# Mutating a nanobody against the FAD assembly factor SdhE

A lone tryptophan lay among the mostly helical residues of the binding site on the target, the FAD assembly factor SdhE from an unclassified Devosia. The binder was a nanobody of 123 residues. All structures and binding effects described here were inferred by computation, not observed.

Target sequence: MTAGEEIAIRRKRLRYRAWHRGTKEMDLVLGPFADAHLENYDEAQLDKLEALMNEEDPPLLKWVLRQEEPPAHVDRSFLDLLIADHEARVAR

Starting nanobody sequence: QVQLQESGGGLVQAGDSLRLSCAASGRTTNIRLMGWFRQAPGKEREFVAASVKDNFYADSVKGRFTISRNNAKNTVYLQMNSLKPEDTAVYYCVALQYPSYSSSSRYNLRVYWGQGTQVTVSS

Predicted starting complex, target first:
């Protein structure tokens, strides 16, 4: 399997994970983000998304809704991108 | 407390270039993300590009659009090359600001949107 085939498979797996969080609310936070962003992500950017998706959903949702500060280990710059994407969709 | 003002939109032909600007004014300390979303008639507002630590692009514009930022002026730019009719939309500036830490545990990240600037690309 080539490196290009490996990253394409990784993008598909991460997109699937984004849409299958187990609640409609979390699916609608991460799924549309993945659809809009992942196709051109390199491995470092995919690492950032995967790290965020490895967090437990209850605290992740609170961070996205800006109800709770994320802990220090969370990549705040990348979380800002997710927040902006979510805000654009709910601002309609 | 932050106001965003976009400029640079207009009517152009396919293949042309445009440069959008968005200046933040007011209490602009600790603006972390500045970026661009766009909305075409009858469509949802969609991500275009953002500058945080790194630059991020939507698939449809990667290689044609370049985001850049002057933090001293709190201004973000979008250089749009090789424009296509599909790029026709109102372009909105967004800024995410983290004001000074409060004693509360609440996440106080603030979100600001500009009024939008129209970009129209004729075929």
């Amino acid at each position: 399997m080539t490196a290009g085939e490996e990253i394409a498979i990784r993008r598909k797996r991460l997109r699937y994970r984004a849409w299958h969080r187990g609640t409609k609310e979390m699916d609608l936070v991460l799924g549309p983000f993945a659809d809009a962003h992942l196709e051109n992500y390199d491995e470092a950017q995919l690492d950032k998304l995967e790290a965020l998706m490895n967090e437990e959903d209850p605290p992740l949702l609170k961070w996205v809704l800006r109800q709770e500060e994320p802990p220090a280990h969370v990549d705040r710059s990348f979380l800002d991108l997710l927040i902006a994407d979510h805000e654009a969709r709910v601002a309609r | 407390q932050v106001q965003l003002q976009e400029s640079g939109g207009g009517l152009v032909q396919a293949g042309d270039s445009l440069r959008l600007s968005c200046a933040a004014s007011g209490r602009t300390t600790n603006i972390r993300l500045m970026g661009w979303f766009r909305q075409a008639p009858g469509k949802e507002r969609e991500f275009v590009a953002a500058s945080v630590k790194d630059n991020f692009y939507a698939d449809s514009v990667k290689g044609r659009f370049t985001i850049s930022r002057n933090n001293a002026k709190n201004t973000v730019y979008l250089q749009m090359n090789s424009l296509k009719p599909e790029d026709t939309a109102v372009y909105y500036c967004v800024a995410l600001q983290y004001p000074s830490y409060s004693s509360s545990s609440r996440y106080n990240l603030r979100v600001y949107w500009g009024q939008g600037t129209q970009v129209t690309v004729s075929s």

Residues were numbered sequentially along each chain, not by an antibody convention. At the start, the binder's CDR1 and framework lay against the target helix bearing Asp80, Leu81 and Ala84. CDR2 reached the target's Asn40 and Tyr41, while CDR3 met its Trp63 and the loop from Arg66 to Pro70. Every mutation was made in the binder, and each mutant was compared with its parent, the best design up to that point.

Mutant 1. With phenylalanine 56 to tyrosine and serine 102 to glycine, predicted affinity stayed level with the parent's. Either ring at CDR2 position 56 rested against the target's Tyr41, Gln45, Phe78 and Leu81, so the added hydroxyl seemed to matter little. Position 102, in CDR3, had no lasting contact before or after. The parent was kept.

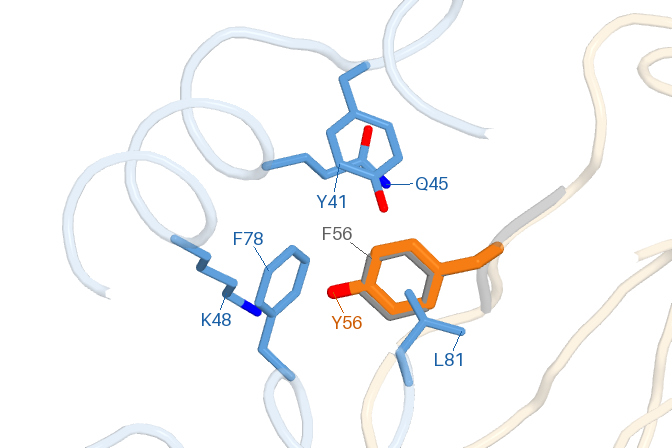
Phenylalanine 56 to tyrosine, with the old side chain gray, the new one orange, and target residues including Tyr41, Phe78 and Leu81 blue. Here and below, any dashes link polar atoms that lie close in one sampled model; the discussion ignores those that don't recur across predictions.

Mutant 2. Given arginine 32 to glutamate and arginine 106 to histidine, the binder was predicted to bind more loosely, and both mutations were dropped. Arg32 in CDR1 had formed a salt bridge with the target's Asp80, which the like-charged glutamate only grazed. This seemed the likelier cause, since CDR3 position 106 was peripheral with either side chain.

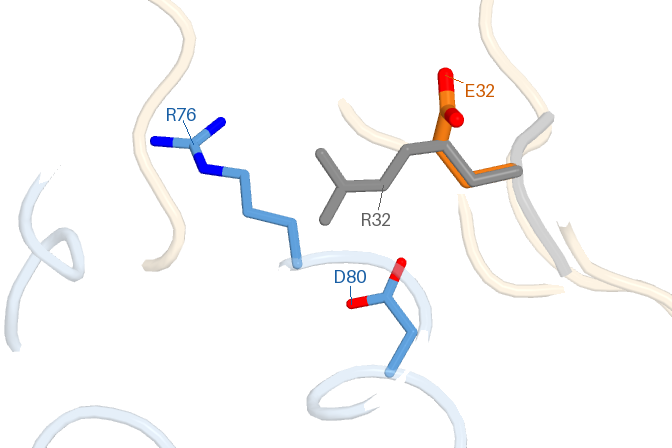
Arginine 32 to glutamate, beside the target's Arg76 and Asp80.

Mutant 3. After leucine 96 to glutamate and leucine 109 to isoleucine, modelled engagement fell sharply, with no reliable binding arrangement. In the parent, which was retained, these CDR3 leucines shared the target's Ile83, and Leu96 also touched its Asp80 and Ala84. A carboxylate between nonpolar surface and another acid was plausibly costly, though the mutations were not separated.

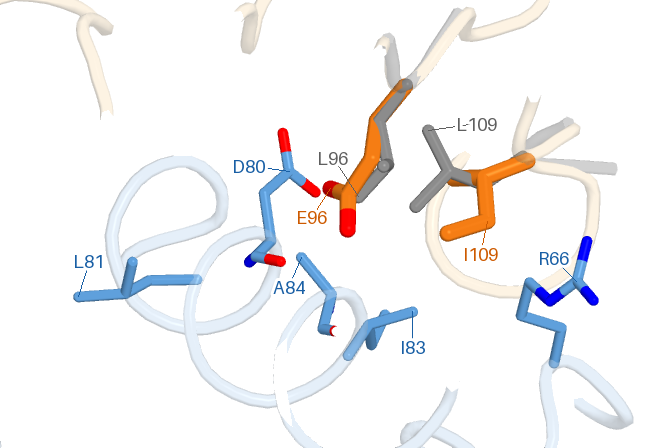
Leucine 96 to glutamate and leucine 109 to isoleucine, laid onto the parent's pose near the target's Arg66, Asp80 and Ile83.

Mutant 4. Tyrosine 101 to isoleucine and tyrosine 107 to phenylalanine, both in CDR3, lowered predicted affinity and were not kept. Ile101 lost the tyrosine's contact with the target's Glu69. Tyr107 had spread across the target's Trp63, Ile83 and the loop from Arg66 to Pro70, whereas Phe107 held only Glu69. Either mutation could have unsettled this part of CDR3.

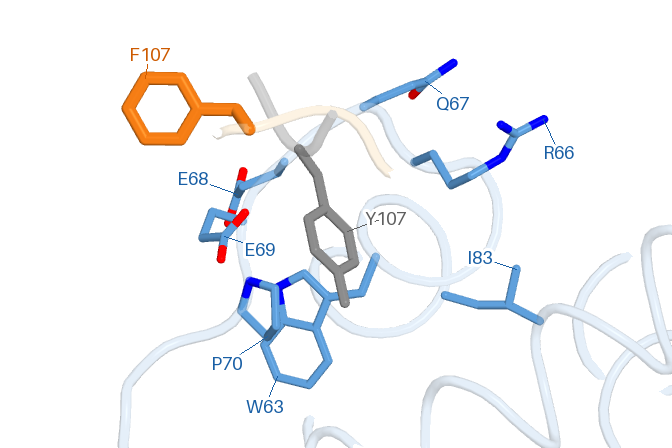
Tyrosine 107 to phenylalanine, among the target's Trp63, Arg66, Glu69, Pro70 and Ile83.

Mutant 5. Carrying phenylalanine 56 to tyrosine and tyrosine 98 to aspartate, the binder was predicted to bind more tightly and became the new parent. Tyr56 kept the same neighbors and had seemed neutral in mutant 1, which pointed toward CDR3 position 98. There, a hydrogen bond to the target's Glu69 gave way to a glancing approach to its Arg76, perhaps a favorable pairing of charges. The binder's Asp54 also gained a salt bridge with the target's Lys48.

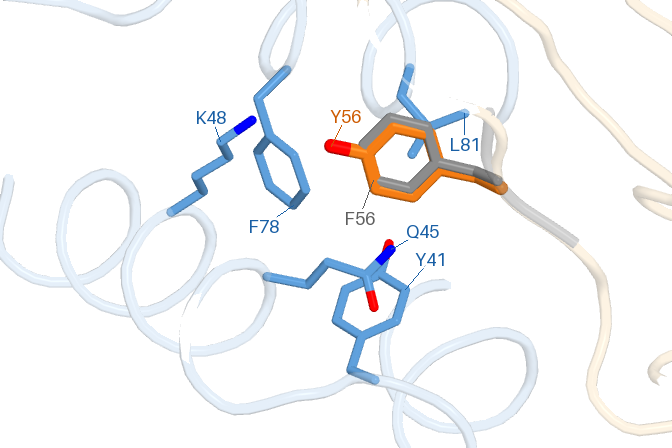
Phenylalanine 56 to tyrosine, with the target's Tyr41, Gln45, Lys48, Phe78 and Leu81.

Mutant 6. With leucine 33 to alanine and tyrosine 56 to arginine, computed engagement collapsed and no convincing complex emerged. Leu33 in CDR1 had covered the target's Asp80, Leu81 and Ala84, and Tyr56 had also leaned on Leu81. Shortening one side chain and charging the other may have left this nonpolar patch poorly covered. The parent stood.

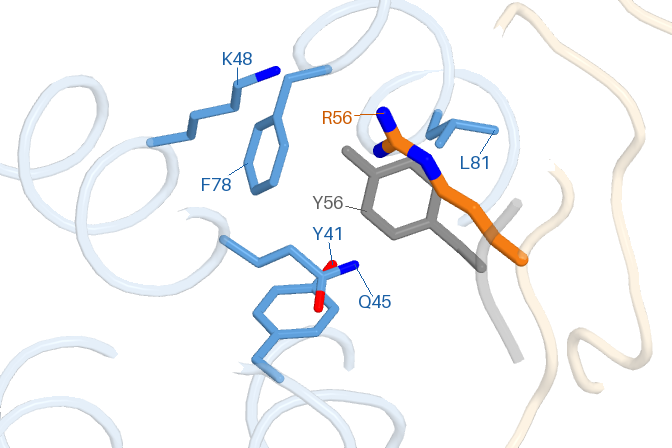
Tyrosine 56 to arginine, near the target's Tyr41, Lys48, Phe78 and Leu81.

Mutant 7. Arginine 32 to valine and aspartate 59 to valine brought predicted affinity below the parent's, and both were discarded. Val32 could not form the salt bridge to the target's Asp80. In CDR2, Val59 still touched the target's Glu39 and Asn40 but gave up hydrogen bonds to Ala36 and Asn40. This mutant alone could not show which loss mattered.

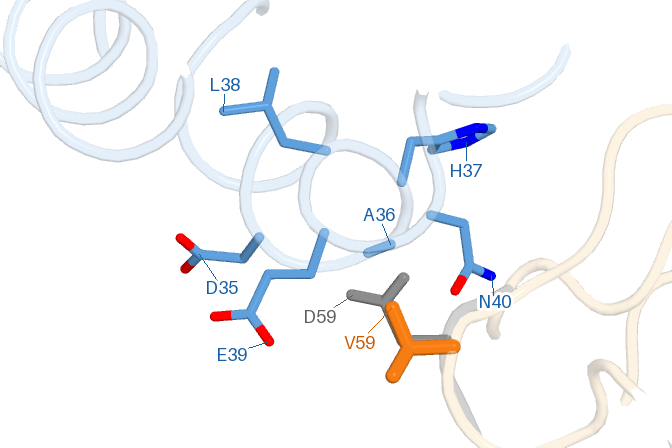
Aspartate 59 to valine, beside the target's Ala36, Glu39 and Asn40.

Mutant 8. Once leucine 96 to lysine and arginine 110 to tyrosine were introduced, the binder was predicted to bind far more loosely, with no dependable pose. Arg110 in CDR3 had merely brushed the target's Arg66, so suspicion fell on position 96. Charges of both signs had now fared badly there, suggesting that the surface by the target's Ile83 and Ala84 preferred a nonpolar partner. The parent was unchanged.

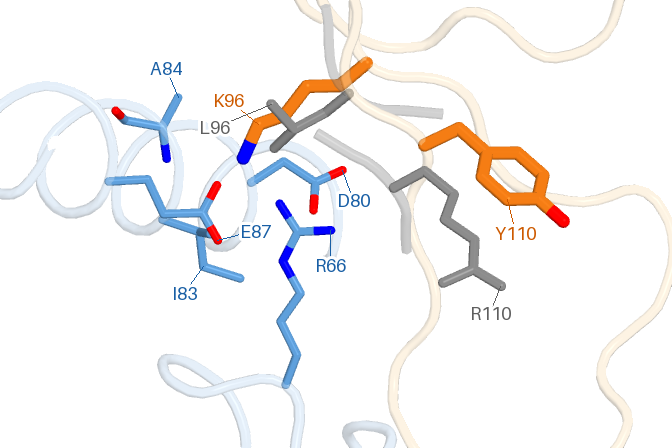
Leucine 96 to lysine and arginine 110 to tyrosine, with the target's Arg66, Asp80, Ile83 and Ala84.

Mutant 9. Under tyrosine 56 to glutamate and aspartate 59 to alanine, modelled engagement remained steady, so the parent stayed. Glu56 lost the target's Tyr41 and Phe78 but kept its Leu81 and hydrogen-bonded to its Gln45. Ala59, like valine earlier, touched the target's Glu39 and Asn40 without hydrogen bonds. Neither the ring nor those bonds appeared essential, which shifted suspicion in mutants 6 and 7 toward positions 33 and 32.

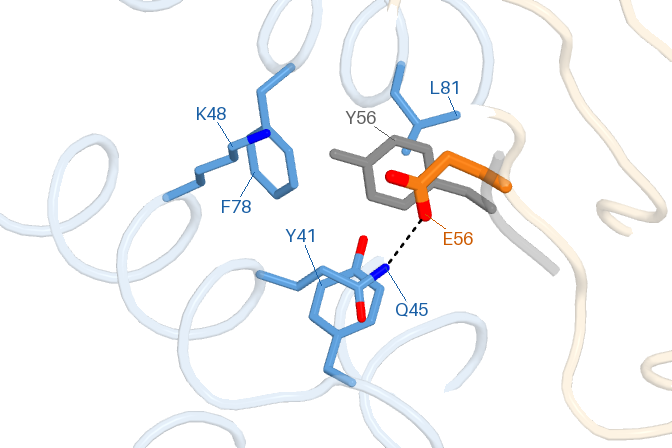
Tyrosine 56 to glutamate, near the target's Tyr41, Gln45, Phe78 and Leu81.

Mutant 10. Leucine 33 to asparagine and leucine 109 to isoleucine sent predicted affinity far below the parent's, and neither was retained. Asn33 traded contact with the target's Asp80, Leu81 and Ala84 for a hydrogen bond to its Ser77 backbone. Ile109 kept the backbone bond to the target's Arg66 but moved from Ile83 to Asp80, and the binder's Leu96 lost Ile83 and Ala84. A polar residue at 33 probably suited the helix poorly, although isoleucine may have contributed.

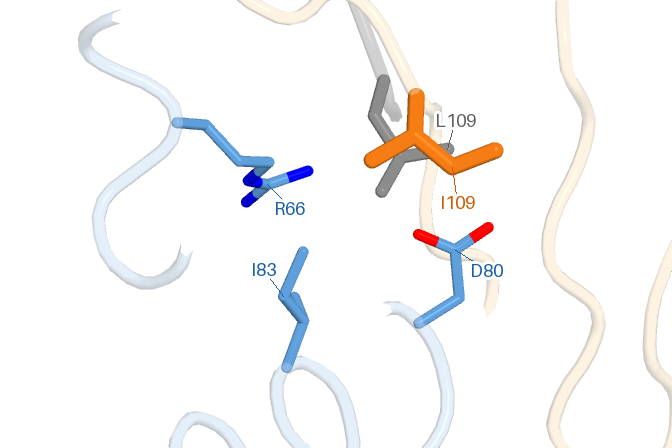
Leucine 109 to isoleucine, with the target's Arg66, Asp80 and Ile83.

Mutant 11. With lysine 53 to serine and tyrosine 107 to phenylalanine, the binder was expected to bind as before, and the parent remained. CDR2 position 53 only skimmed the target either way. Phe107 held the loop contacts and added the target's Trp63, Arg76 and Ile83, while the binder's Asp54 lost its bridge to the target's Lys48. The hydroxyl at 107 thus seemed dispensable, hinting that position 101 had hurt mutant 4, albeit in a different parent.

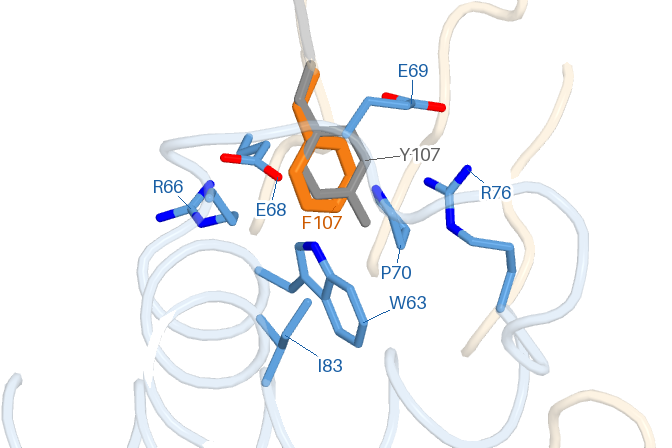
Tyrosine 107 to phenylalanine, against the target's Trp63, Arg66, Pro70, Arg76 and Ile83.

Mutant 12. After tyrosine 57 to glutamate and leucine 96 to proline, computed engagement dropped steeply, and no trustworthy pose was found. Tyr57 in CDR2 had bonded to the target's Asn40 through its backbone, which glutamate could in principle also do. Proline, lacking an amide hydrogen, may have distorted the base of CDR3 opposite the target's Asp80 and Ile83. Both mutations were abandoned.

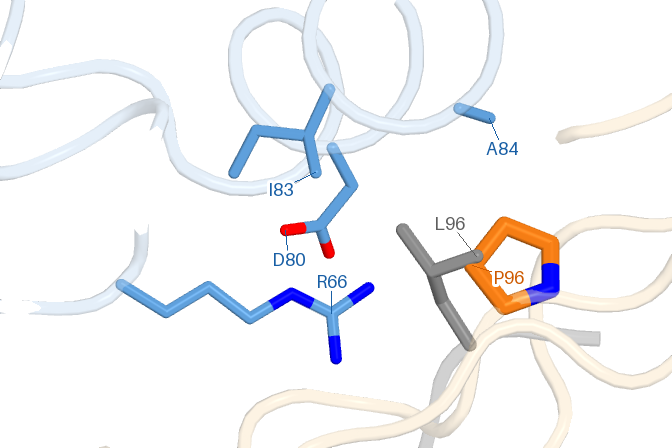
Leucine 96 to proline, near the target's Asp80, Ile83 and Ala84.

Mutant 13. Aspartate 54 to glutamate and leucine 109 to histidine reduced predicted affinity and were set aside. Glu54 in CDR2 preserved the salt bridge with the target's Lys48. His109, however, lost the backbone bond to the target's Arg66 and the contact with its Ile83, and the binder's Tyr107 left the target's Glu68 and Glu69. The polar ring probably displaced this stretch of CDR3.

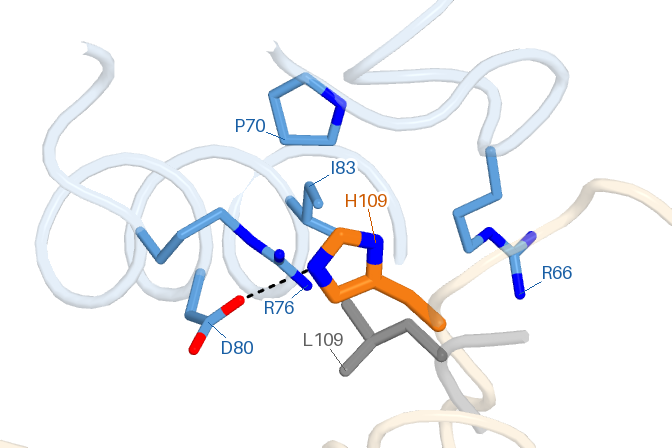
Leucine 109 to histidine, with the target's Arg66, Pro70 and Ile83.

Mutant 14. Bearing arginine 32 to serine and leucine 96 to phenylalanine, the binder was predicted to bind much more loosely, without a credible pose. Serine removed the charge that had paired with the target's Asp80. Phenylalanine, though nonpolar, may have been too bulky for the space beside the target's Ile83 and Ala84. The parent was kept.

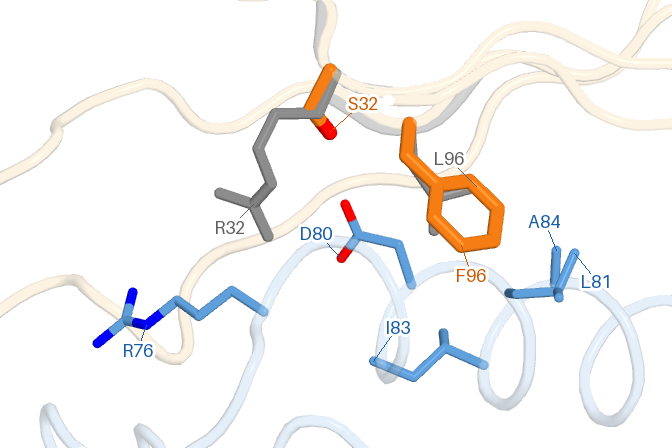
Arginine 32 to serine and leucine 96 to phenylalanine, laid onto the parent's pose by the target's Arg76, Asp80, Ile83 and Ala84.

Mutant 15. With arginine 32 to asparagine and leucine 109 to valine, modelled engagement faded, and the parent stood. Neutral Asn32 scarcely reached the target's Asp80, so the salt bridge was again lost. Val109 retained its backbone bond and contact with the target's Arg66 but no longer reached Ile83. Either loss might have been responsible.

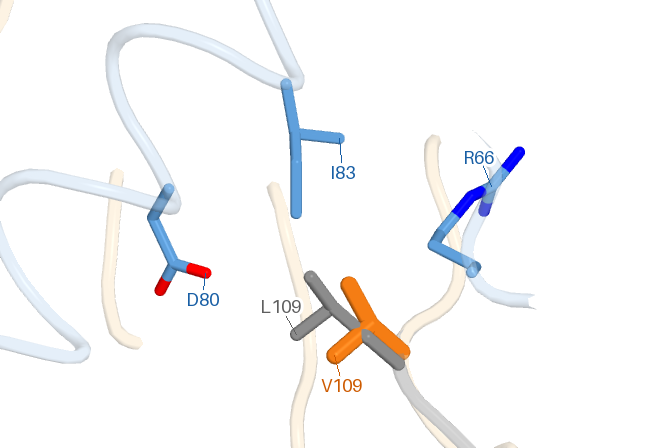
Leucine 109 to valine, beside the target's Arg66, Asp80 and Ile83.

Mutant 16. Tyrosine 56 to phenylalanine and leucine 109 to valine left predicted affinity about level, and the parent was retained. Phe56 met the same target residues as tyrosine, and Val109 again held the target's Arg66 without Ile83. Since valine was tolerated here, the decline in mutant 15 most likely came from losing the binder's Arg32.

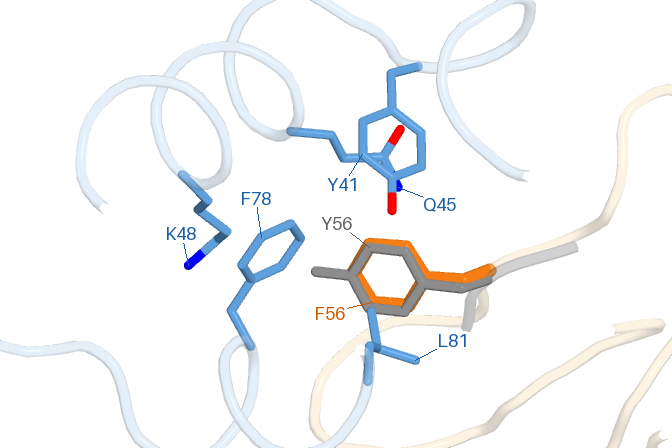
Tyrosine 56 to phenylalanine, against the target's Tyr41, Gln45, Phe78 and Leu81.

Mutant 17. Given leucine 96 to valine and leucine 109 to valine, the binder was predicted to bind more tightly, and this mutant became the parent. Val96 touched only the target's Asp80 and Val109 only its Arg66, so the contacts did not readily explain the gain. Val109 had seemed neutral in mutant 16, implicating Val96 or the pair. Smaller nonpolar side chains may have let CDR3 settle more comfortably against the helix.

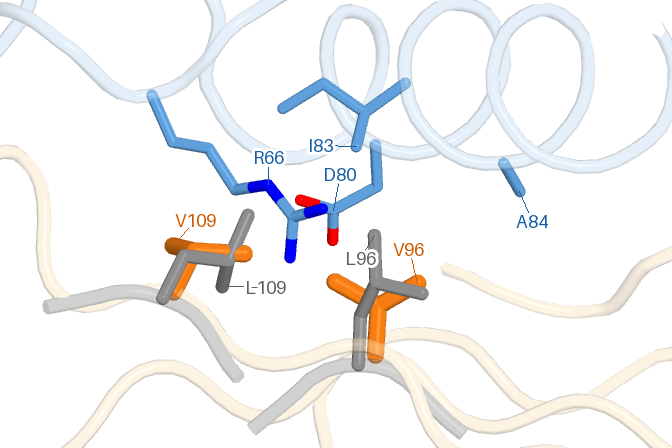
Leucines 96 and 109 to valine, with the target's Arg66, Asp80, Ile83 and Ala84.

Mutant 18. After lysine 53 to aspartate and alanine 58 to glycine, both in CDR2, computed engagement intensified, and both were carried forward. Asp53 kept contact with the target's Ser77 and gained a salt bridge to its Lys48, despite lying near its Asp75. Gly58 preserved a backbone bond to the target's Asn40, while the binder's Asn55 and Asp59 gained backbone bonds to the target's Gln45 and Ala36. Charge pairing and added flexibility could each have helped.

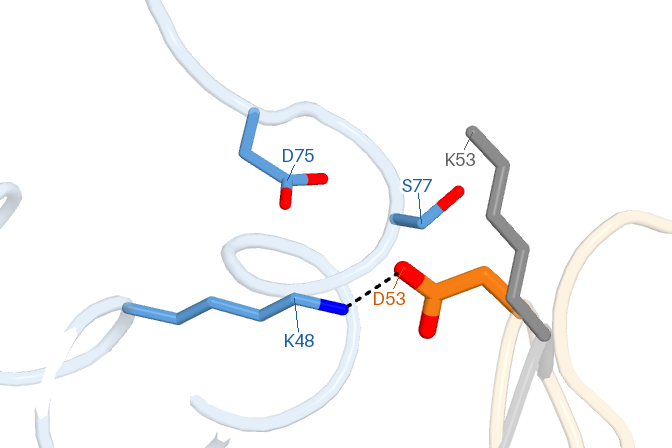
Lysine 53 to aspartate, among the target's Lys48, Asp75 and Ser77.

Mutant 18 was the best design overall, with a confidently modelled interface and predicted binding far better than at the start. It had acquired Asp53, Tyr56, Gly58, Val96, Asp98 and Val109.

Final nanobody sequence: QVQLQESGGGLVQAGDSLRLSCAASGRTTNIRLMGWFRQAPGKEREFVAASVDDNYYGDSVKGRFTISRNNAKNTVYLQMNSLKPEDTAVYYCVAVQDPSYSSSSRYNVRVYWGQGTQVTVSS

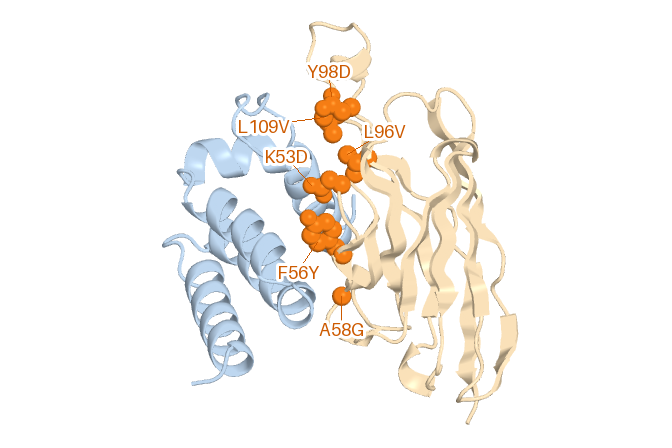
The whole final complex, with the target pale blue, the binder pale orange and side chains that differ from the start as orange spheres.

The predictions favored a binder anchored on the target helix around Asp80 and Leu81, with arginine at binder position 32 to pair with Asp80, leucine at 33 to cover Leu81, and a modest nonpolar side chain at 96, preferably valine. The binder's framework residues Phe37, Arg45 and Trp113 extended this contact to the target's Ala88. In CDR3, the models favored valine or leucine at 109, with its backbone bonded to the target's Arg66, and an aromatic ring at 107 against the adjoining loop.

Around this core, the predictions favored acids facing the target's basic residues: in the final model, the binder's Asp53 paired with Lys48, Asp98 with Arg76 and Asp59 with Arg15. Positions 56 and 59 were comparatively forgiving. They disfavored replacing Arg32, placing small or polar residues at 33, charge, proline or a bulky ring at 96, and histidine or possibly isoleucine at 109. Because mutations came in pairs, each of these preferences remained an inference.